Researcher: The target is a pyridoxamine 5'-phosphate oxidase putative domain-containing protein from Aquificota.

Target sequence: MLPKDVIDLMKNLGVFPVVIGTVDAQANQHITFITWIYPVNENTLRFAVSSKAKTSENIRETGKVAIQIFAPDKSLTCYGNAKEIISKIEGVPFDVSVFELKIDKVENSLFPGSTITGTIPFAHTGKILKMAELDEKVMSAVRGE

Starting minibinder: SSKAERDQRRLVRALFKYGTKEETLDILDDIIIALEFEIQDLQQNGRSDGHTLAEAKEMLEIAEKAEATALALIAAQ

Structure prediction before any mutation:
């Protein structure tokens, strides 16, 4: 189960940078970076990805997902299976899909004598107002609003 | 200015007649964002059944020049 303080942090920040791992049907790994993620509850994450991204293709093939969360005093890996719940978000300039992960396991990878001191730093660097508008539209769909 | 630049200014002015200057810039920004995401997807996948990476990059360059032209025409007012 995801800890409550991590859930609250993710909800308060809006978009939240995480690393996501997927595999294709031949067990080829893919690791990338996403920000459109929302903790529905301690066992369920929803997230959005470009519909044509390798991540999206892999989830449709295998459903297998690992999400790495970094937060103050946390290094958590969420393992589970995801399903596509929205094929195309309305009102955005390209095809974006929404997936729902059912978490089977949460691992803590912090080792003694060290900690994580914050979240992954993230900022928009181009078309800042348009990217903020995109984030709001995508996250509204991710939250189910 | 070159003939290509004059022709581009004429095209952007024609687009301004079909919508407001703000609406035209908004559409151009949407196109640019969509092309940037498409390019990222093509780099991850290496191919698509439609566009090549080279074609998508060329389309992005055209859209960015159109946006720059539109901004310059607005600023000249």
């Amino acid at each position: 189960m995801l800890p409550k303080d991590v859930i609250d942090l993710m909800k308060n920040l809006g978009v939240f940078p995480v690393v996501i791992g997927t595999v294709d049907a031949q067990a080829n790994q893919h690791i990338t970076f996403i920000t459109w993620i929302y903790p529905v509850n301690e066992n369920t994450l929803r997230f959005a990805v470009s519909s044509k991204a390798k991540t999206s293709e892999n989830i449709r093939e295998t459903g297998k997902v690992a999400i790495q969360i970094f937060a103050p005093d946390k290094s958590l890996t969420c393992y589970g299976n995801a399903k596509e719940i929205i094929s195309k978000i309305e009102g955005v300039p390209f095809d974006v899909s929404v997936f729902e992960l059912k978490i089977d396991k949460v691992e803590n990878s912090l080792f003694p004598g060290s900690t994580i001191t914050g979240t992954i730093p993230f900022a928009h660097t181009g078309k800042i107002l348009k990217m903020a508008e995109l984030d709001e539209k995508v996250m509204s769909a991710v939250r189910g609003e | 200015s070159s003939k290509a630049e004059r022709d581009q200014r004429r095209l952007v002015r024609a687009l301004f007649k079909y919508g407001t200057k703000e609406e035209t810039l908004d559409i151009l920004d949407d196109i640019i964002i969509a092309l940037e995401f498409e390019i990222q997807d093509l780099q991850q996948n290496g191919r698509s059944d439609g566009h090549t990476l080279a074609e998508a990059k060329e389309m992005l360059e055209i859209a960015e020049k159109a946006e720059a032209t539109a901004l310059a025409l607005i600023a000249a007012q």

Modeller: All structures and effects on binding here are computed predictions, presumably reasonable but not measured.

Researcher: Asp41, in the binder's second helix, hydrogen-bonds to target Ser50 and rests against Lys52 and Ala53. Would D41S disrupt binding?

Modeller: Yes, predicted binding weakens. No reliable bound arrangement emerges, but serine may be too short to replace aspartate, and it lacks the charge.

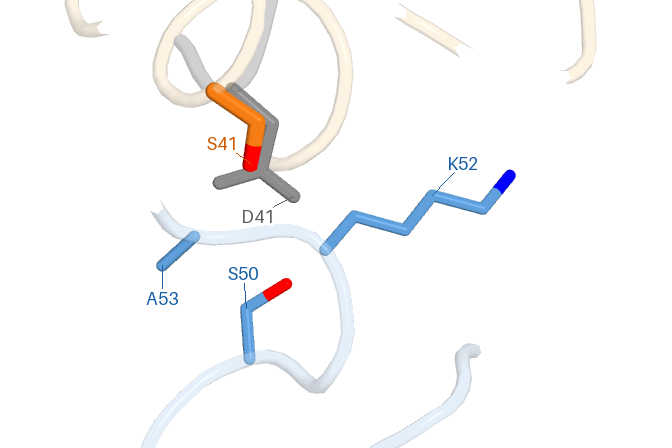
D41S, with the old side chain gray, the new one orange, and target Ser50, Lys52 and Ala53 blue. Throughout, dashed lines are the polar contacts of just the one model drawn; a bond that most other predictions lack is treated as absent in the text.

Researcher: On that helix, Asp29 contacts target Lys127 and Lys130, while Ile33 meets target Phe94, Lys130 and Met131. Assess whether D29W and I33W, together with D41F, damage binding.

Modeller: They do; predicted binding suffers badly. The placement is uncertain. These bulky rings may crowd the interface, though none can be blamed individually.

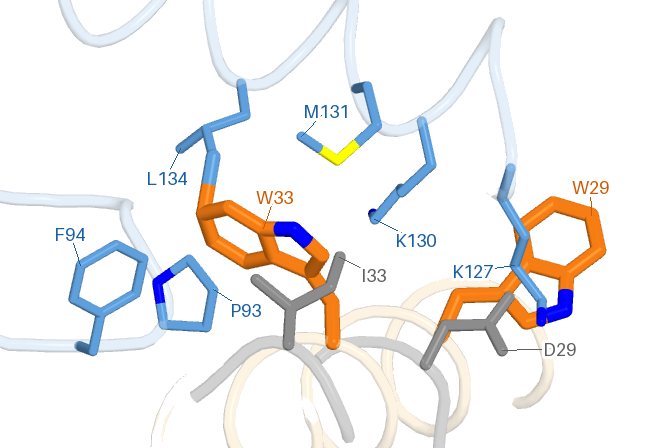
I33W and D29W, with target residues including Phe94, Lys127, Lys130 and Met131.

Researcher: After D41F alone, at the contact with target Ser50, how well does this binder bind?

Modeller: Probably far less well, with no dependable complex predicted. A large ring likely fits poorly where aspartate makes a hydrogen bond.

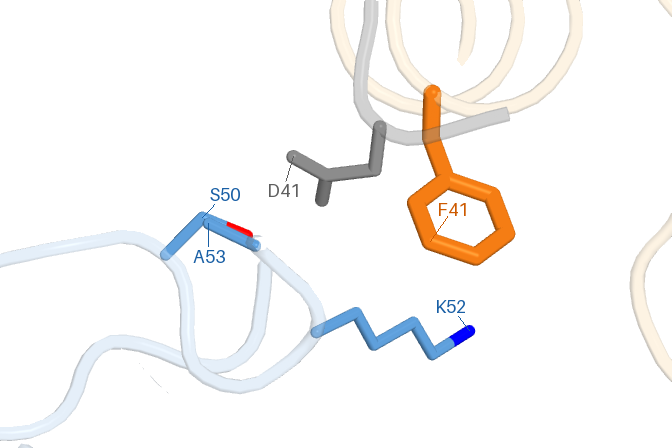
D41F, with target Ser50, Lys52 and Ala53.

Researcher: Glu67, in the binder's third helix, forms a salt bridge with target Lys127. Would E67Q plus D41L disrupt binding?

Modeller: Yes, binding is expected to weaken. The new contacts are unclear. Leucine cannot replace Asp41's hydrogen bond, but either mutation could contribute.

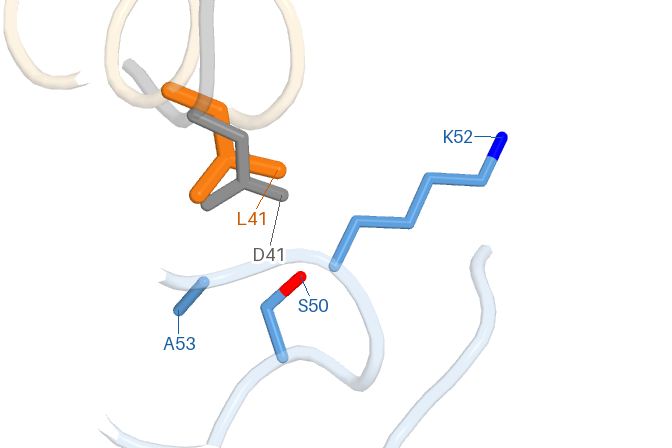
D41L, with target Ser50, Lys52 and Ala53.

Researcher: In the binder's second helix, Phe37 lies against target Trp36 and Phe94, and Asp29 pairs with target Lys127. Assess whether D29G with F37H damages binding.

Modeller: It does; modelled binding suffers, and the binder has no clear placement. Histidine may suit the aromatic patch less well, or glycine may loosen the helix.

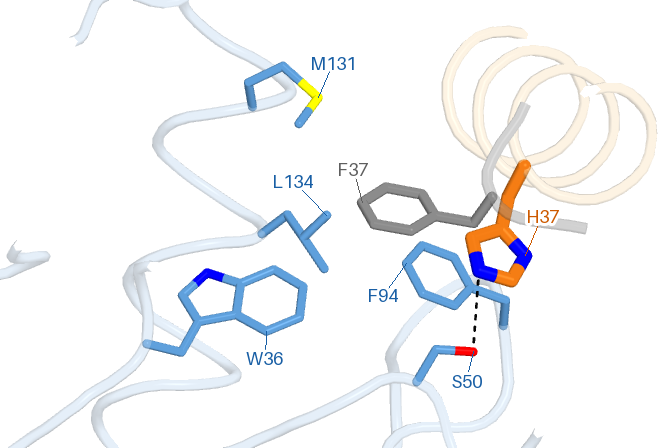
F37H, with target residues including Trp36 and Phe94.

Researcher: After E67R, reversing the charge facing target Lys127, how well does the binder bind?

Modeller: About as well as before, the prediction suggests. Arg67 makes no lasting contact, binder Asp29 loses its salt bridge, and binder Arg47 replaces Asn45 in bonding to target Lys52's backbone. The Lys127 bridges may be dispensable, or their loss compensated. The start remains the incumbent.

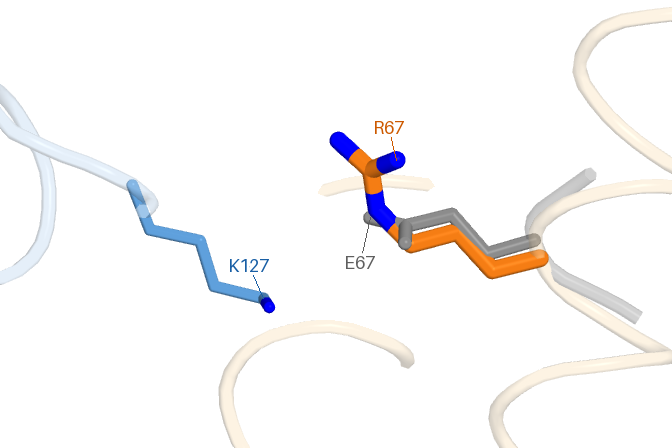
E67R, with target Lys127.

Researcher: Would D41N, putting an amide at the contact with target Ser50, disrupt binding?

Modeller: Yes, computed binding declines, with no trustworthy geometry. Asparagine is similar in size but neutral, so aspartate's charge probably matters near target Lys52. Serine, leucine and phenylalanine also lack it.

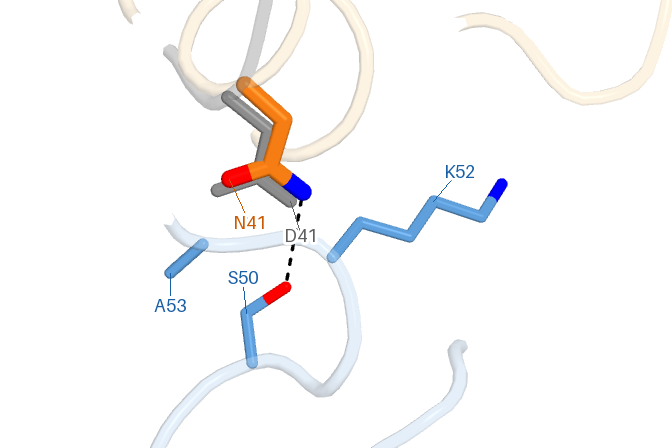
D41N, with target Ser50, Lys52 and Ala53.

Researcher: Assess whether D29E, lengthening the acid paired with target Lys127, damages binding.

Modeller: It doesn't; predicted binding is stable, and the incumbent stays. Glu29 still leans on target Lys127 and Lys130 without the salt bridge, suggesting that packing suffices here.

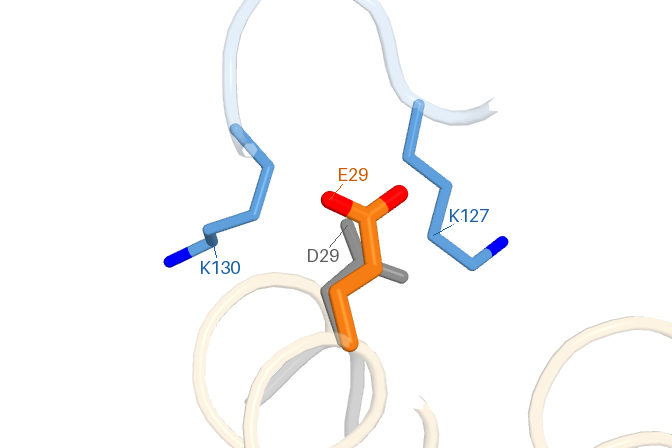
D29E, with target Lys127 and Lys130.

Researcher: Binder Asp30, in the second helix, touches target Pro93 and forms a salt bridge with Lys130. After D30G, how well does the design bind?

Modeller: Probably less well; no convincing complex is predicted. Glycine removes the side chain behind those contacts and may also destabilize the helix.

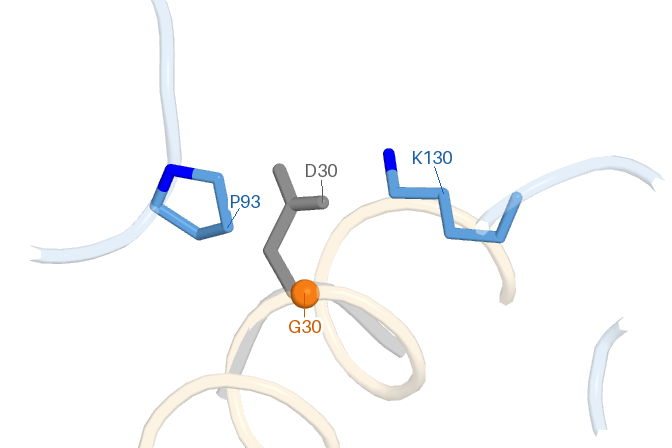
D30G, with target Pro93 and Lys130.

Researcher: Asn45, in the loop after the binder's second helix, hydrogen-bonds to target Lys52's backbone. Would N45G disrupt binding?

Modeller: No, it greatly enhances predicted binding and becomes the incumbent. Gly45 only grazes target Lys54, but binder Gln44 gains a hydrogen bond to target Thr32, and binder Arg47 settles against target Lys52, bonding backbone to backbone. Glycine probably permits a turn that positions its neighbours better.

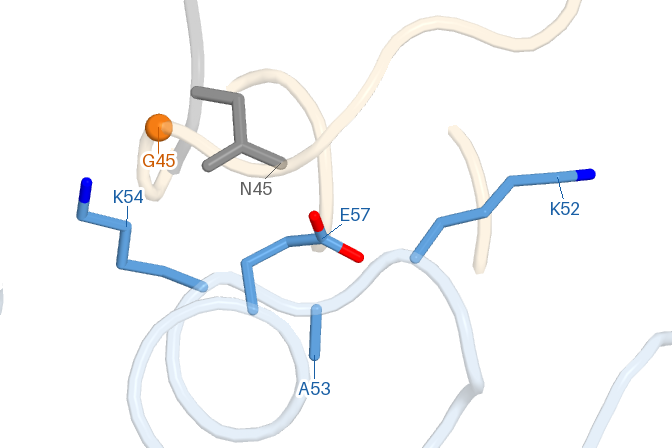
N45G, with target Lys52, Ala53, Lys54 and Glu57.

Researcher: Binder Asp26, in the second helix, forms a salt bridge with target Lys130. Assess whether D26S damages binding.

Modeller: It doesn't; modelled binding holds steady. Serine hydrogen-bonds to the same lysine, apparently an adequate substitute. The mutation is not carried forward from this design.

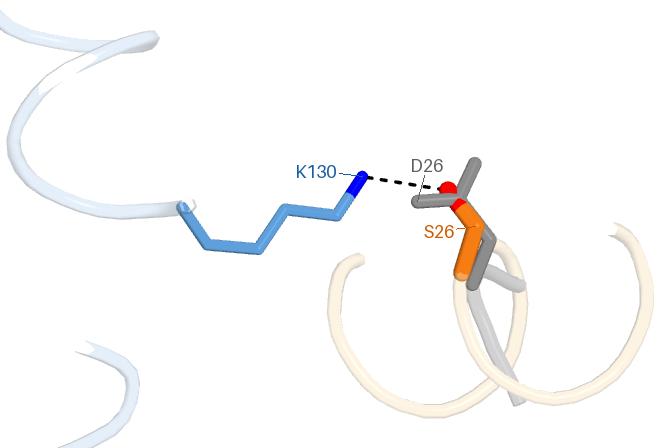
D26S, with target Lys130.

Researcher: Ala14, in the binder's first helix, has no persistent target contact, while Asp26 and Asp29 pair with target Lys130 and Lys127. After A14S, D26S and D29Q, how well does it bind?

Modeller: Probably better, by the prediction, and all three join N45G in the incumbent. Ser14 makes no regular contact, Ser26 hydrogen-bonds to target Lys130, including through backbone, and Gln29 rests against both lysines. Neutral polar groups seem sufficient here, but no single mutation can take the credit.

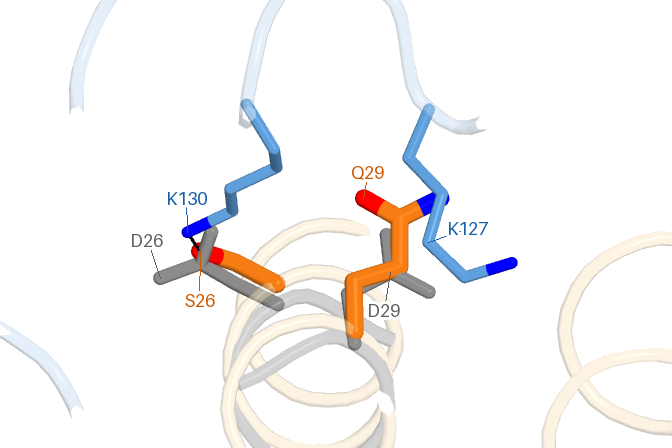
D29Q and D26S, with target Lys127 and Lys130.

Researcher: Binder Gly45 just brushes target Lys54. Would G45L disrupt binding?

Modeller: Yes, predicted binding falls sharply. Leucine packs against Lys54, but target Lys52 loses its backbone bond to binder Arg47 and its salt bridge to binder Asp49. Like asparagine, leucine may hinder a loop shape that glycine allows.

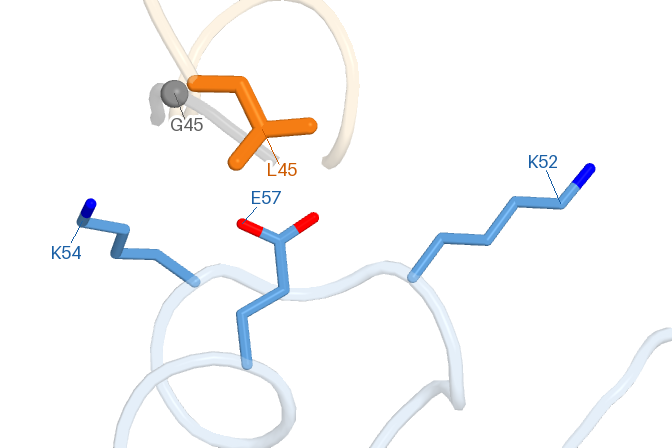
G45L, with target Lys52, Lys54 and Glu57.

Researcher: Ile32, in the binder's second helix, sits against target Lys127. Assess whether I32V damages binding.

Modeller: It doesn't; computed binding is about the same, and the incumbent keeps isoleucine. Valine preserves the contact, although binder Ser26 loses its backbone hydrogen bond. The extra carbon seems unimportant.

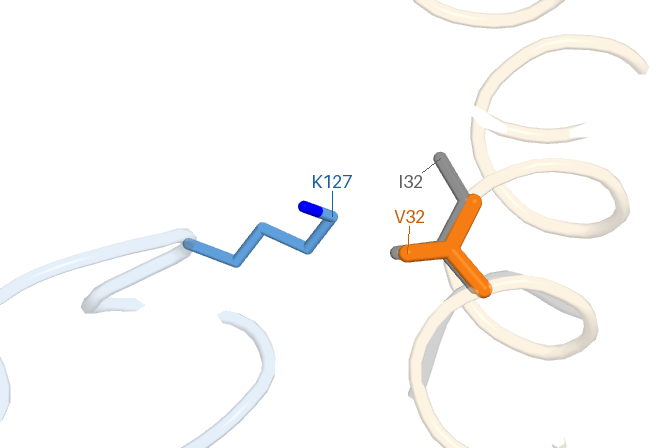
I32V, with target Lys127.

Researcher: Gly46, in the binder's loop, skims target Lys52, Ala53 and Lys54. After G46K, how well does the design bind?

Modeller: Far less well, according to the prediction. Lys46 finds no stable partner. Binder Arg47 loses its backbone bond to target Lys52 and its salt bridge to Glu57, and binder Ala34 leaves target Pro93. Lysine may distort the turn while adding positive charge near the target's lysines.

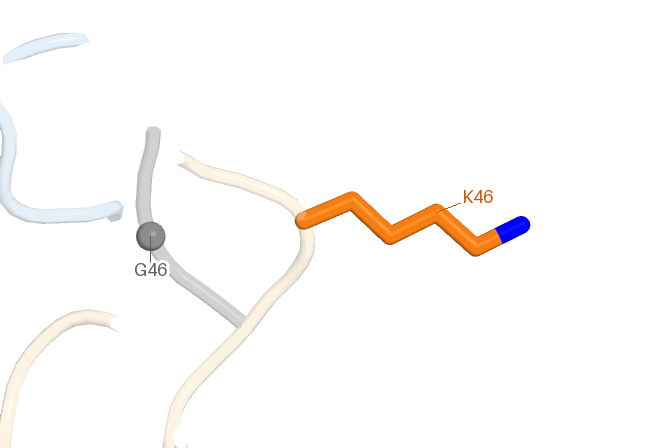
G46K, with the old binder laid onto the new pose and no target residue close enough to draw.

Researcher: Glu61, in the binder's third helix, has no consistent target contact. Would E61K disrupt binding?

Modeller: No, predicted binding looks undisturbed, and the incumbent stands. Lys61 also lacks a partner, which likely explains the tolerance, though binder Ala34 loses contact with target Pro93.

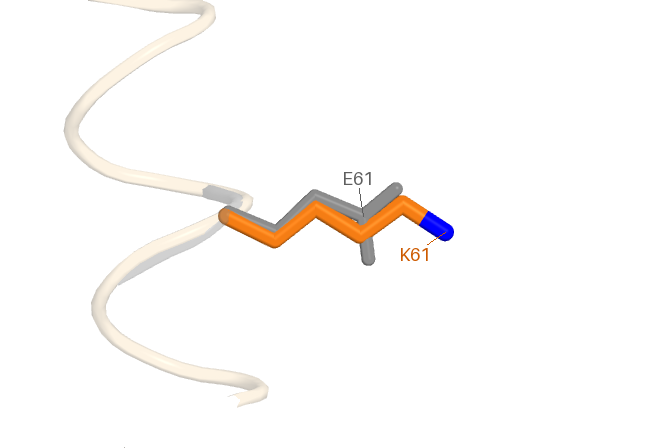
E61K, with no target residue close enough to draw.

Researcher: Gln44, ending the binder's second helix, now lightly contacts target His30, Thr32 and Lys54. Binder Arg47 holds target Lys52 and pairs with Glu57, but lies near target Arg60. Assess whether Q44E with R47Y damages binding.

Modeller: It doesn't; predicted binding improves, and both are kept. Glu44 hydrogen-bonds to target Thr32 and makes a backbone hydrogen bond with His30. Tyr47 retains the backbone bond to target Lys52 and lies against Lys52 and Glu57. Firmer hydrogen bonding or less repulsion from Arg60 could explain the gain, despite binder Asp49 approaching the like-charged target Asp95.

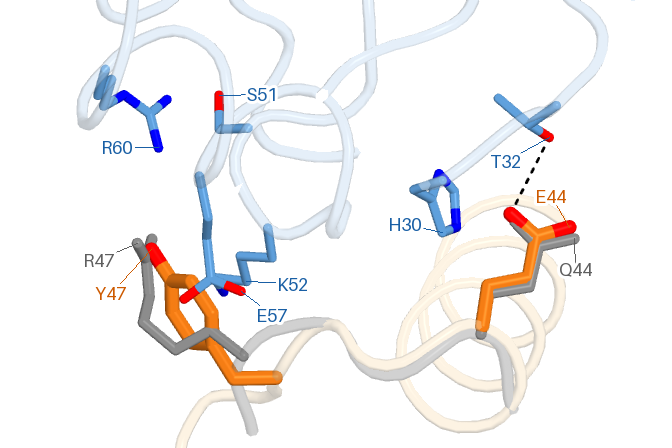
R47Y and Q44E, with target residues including His30, Thr32, Lys52, Glu57 and Arg60.

Researcher: Which design is best overall?

Modeller: The one carrying A14S, D26S, D29Q, Q44E, N45G and R47Y. It is predicted to bind far better than the start, with a confidently modelled interface.

Final sequence: SSKAERDQRRLVRSLFKYGTKEETLSILQDIIIALEFEIQDLQEGGYSDGHTLAEAKEMLEIAEKAEATALALIAAQ

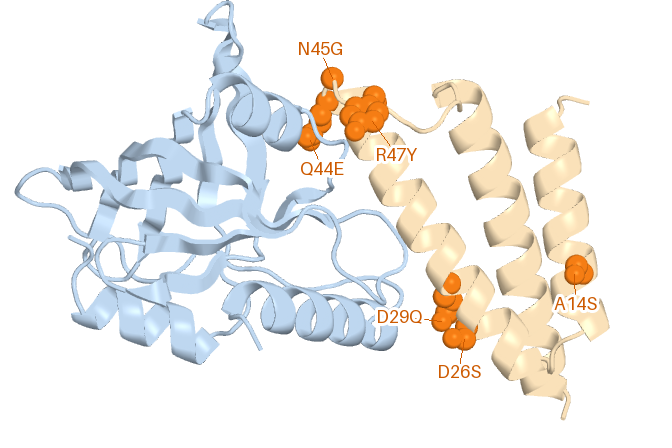
The final complex, with the target pale blue, the binder pale orange and side chains that differ from the start as orange spheres.

Researcher: What does this target want from a binder?

Modeller: The predictions favor an interface carried by the binder's second helix and the following loop. On the helix, they prefer aspartate at 41, facing target Ser50 and Lys52, and aspartate over glycine at 30, facing Pro93 and Lys130. Binder Ile33 and Phe37 cover the hydrophobic patch around target Phe94, though neither is mutated alone. Positions 26 and 29 accept neutral polar side chains, 32 accepts isoleucine or valine, and the salt bridge from 67 appears optional.

In the loop, the predictions favor glycine at 45 and 46, probably so that position 47 can bond to target Lys52's backbone while binder Asp49 pairs with that lysine's charge. Glutamate at 44 and tyrosine at 47 are favored as a pair. The changes to avoid are replacing Asp41, even with its amide, stripping the side chain from 30, and putting large side chains at 45 or 46, where even a new contact can come with weaker predicted binding.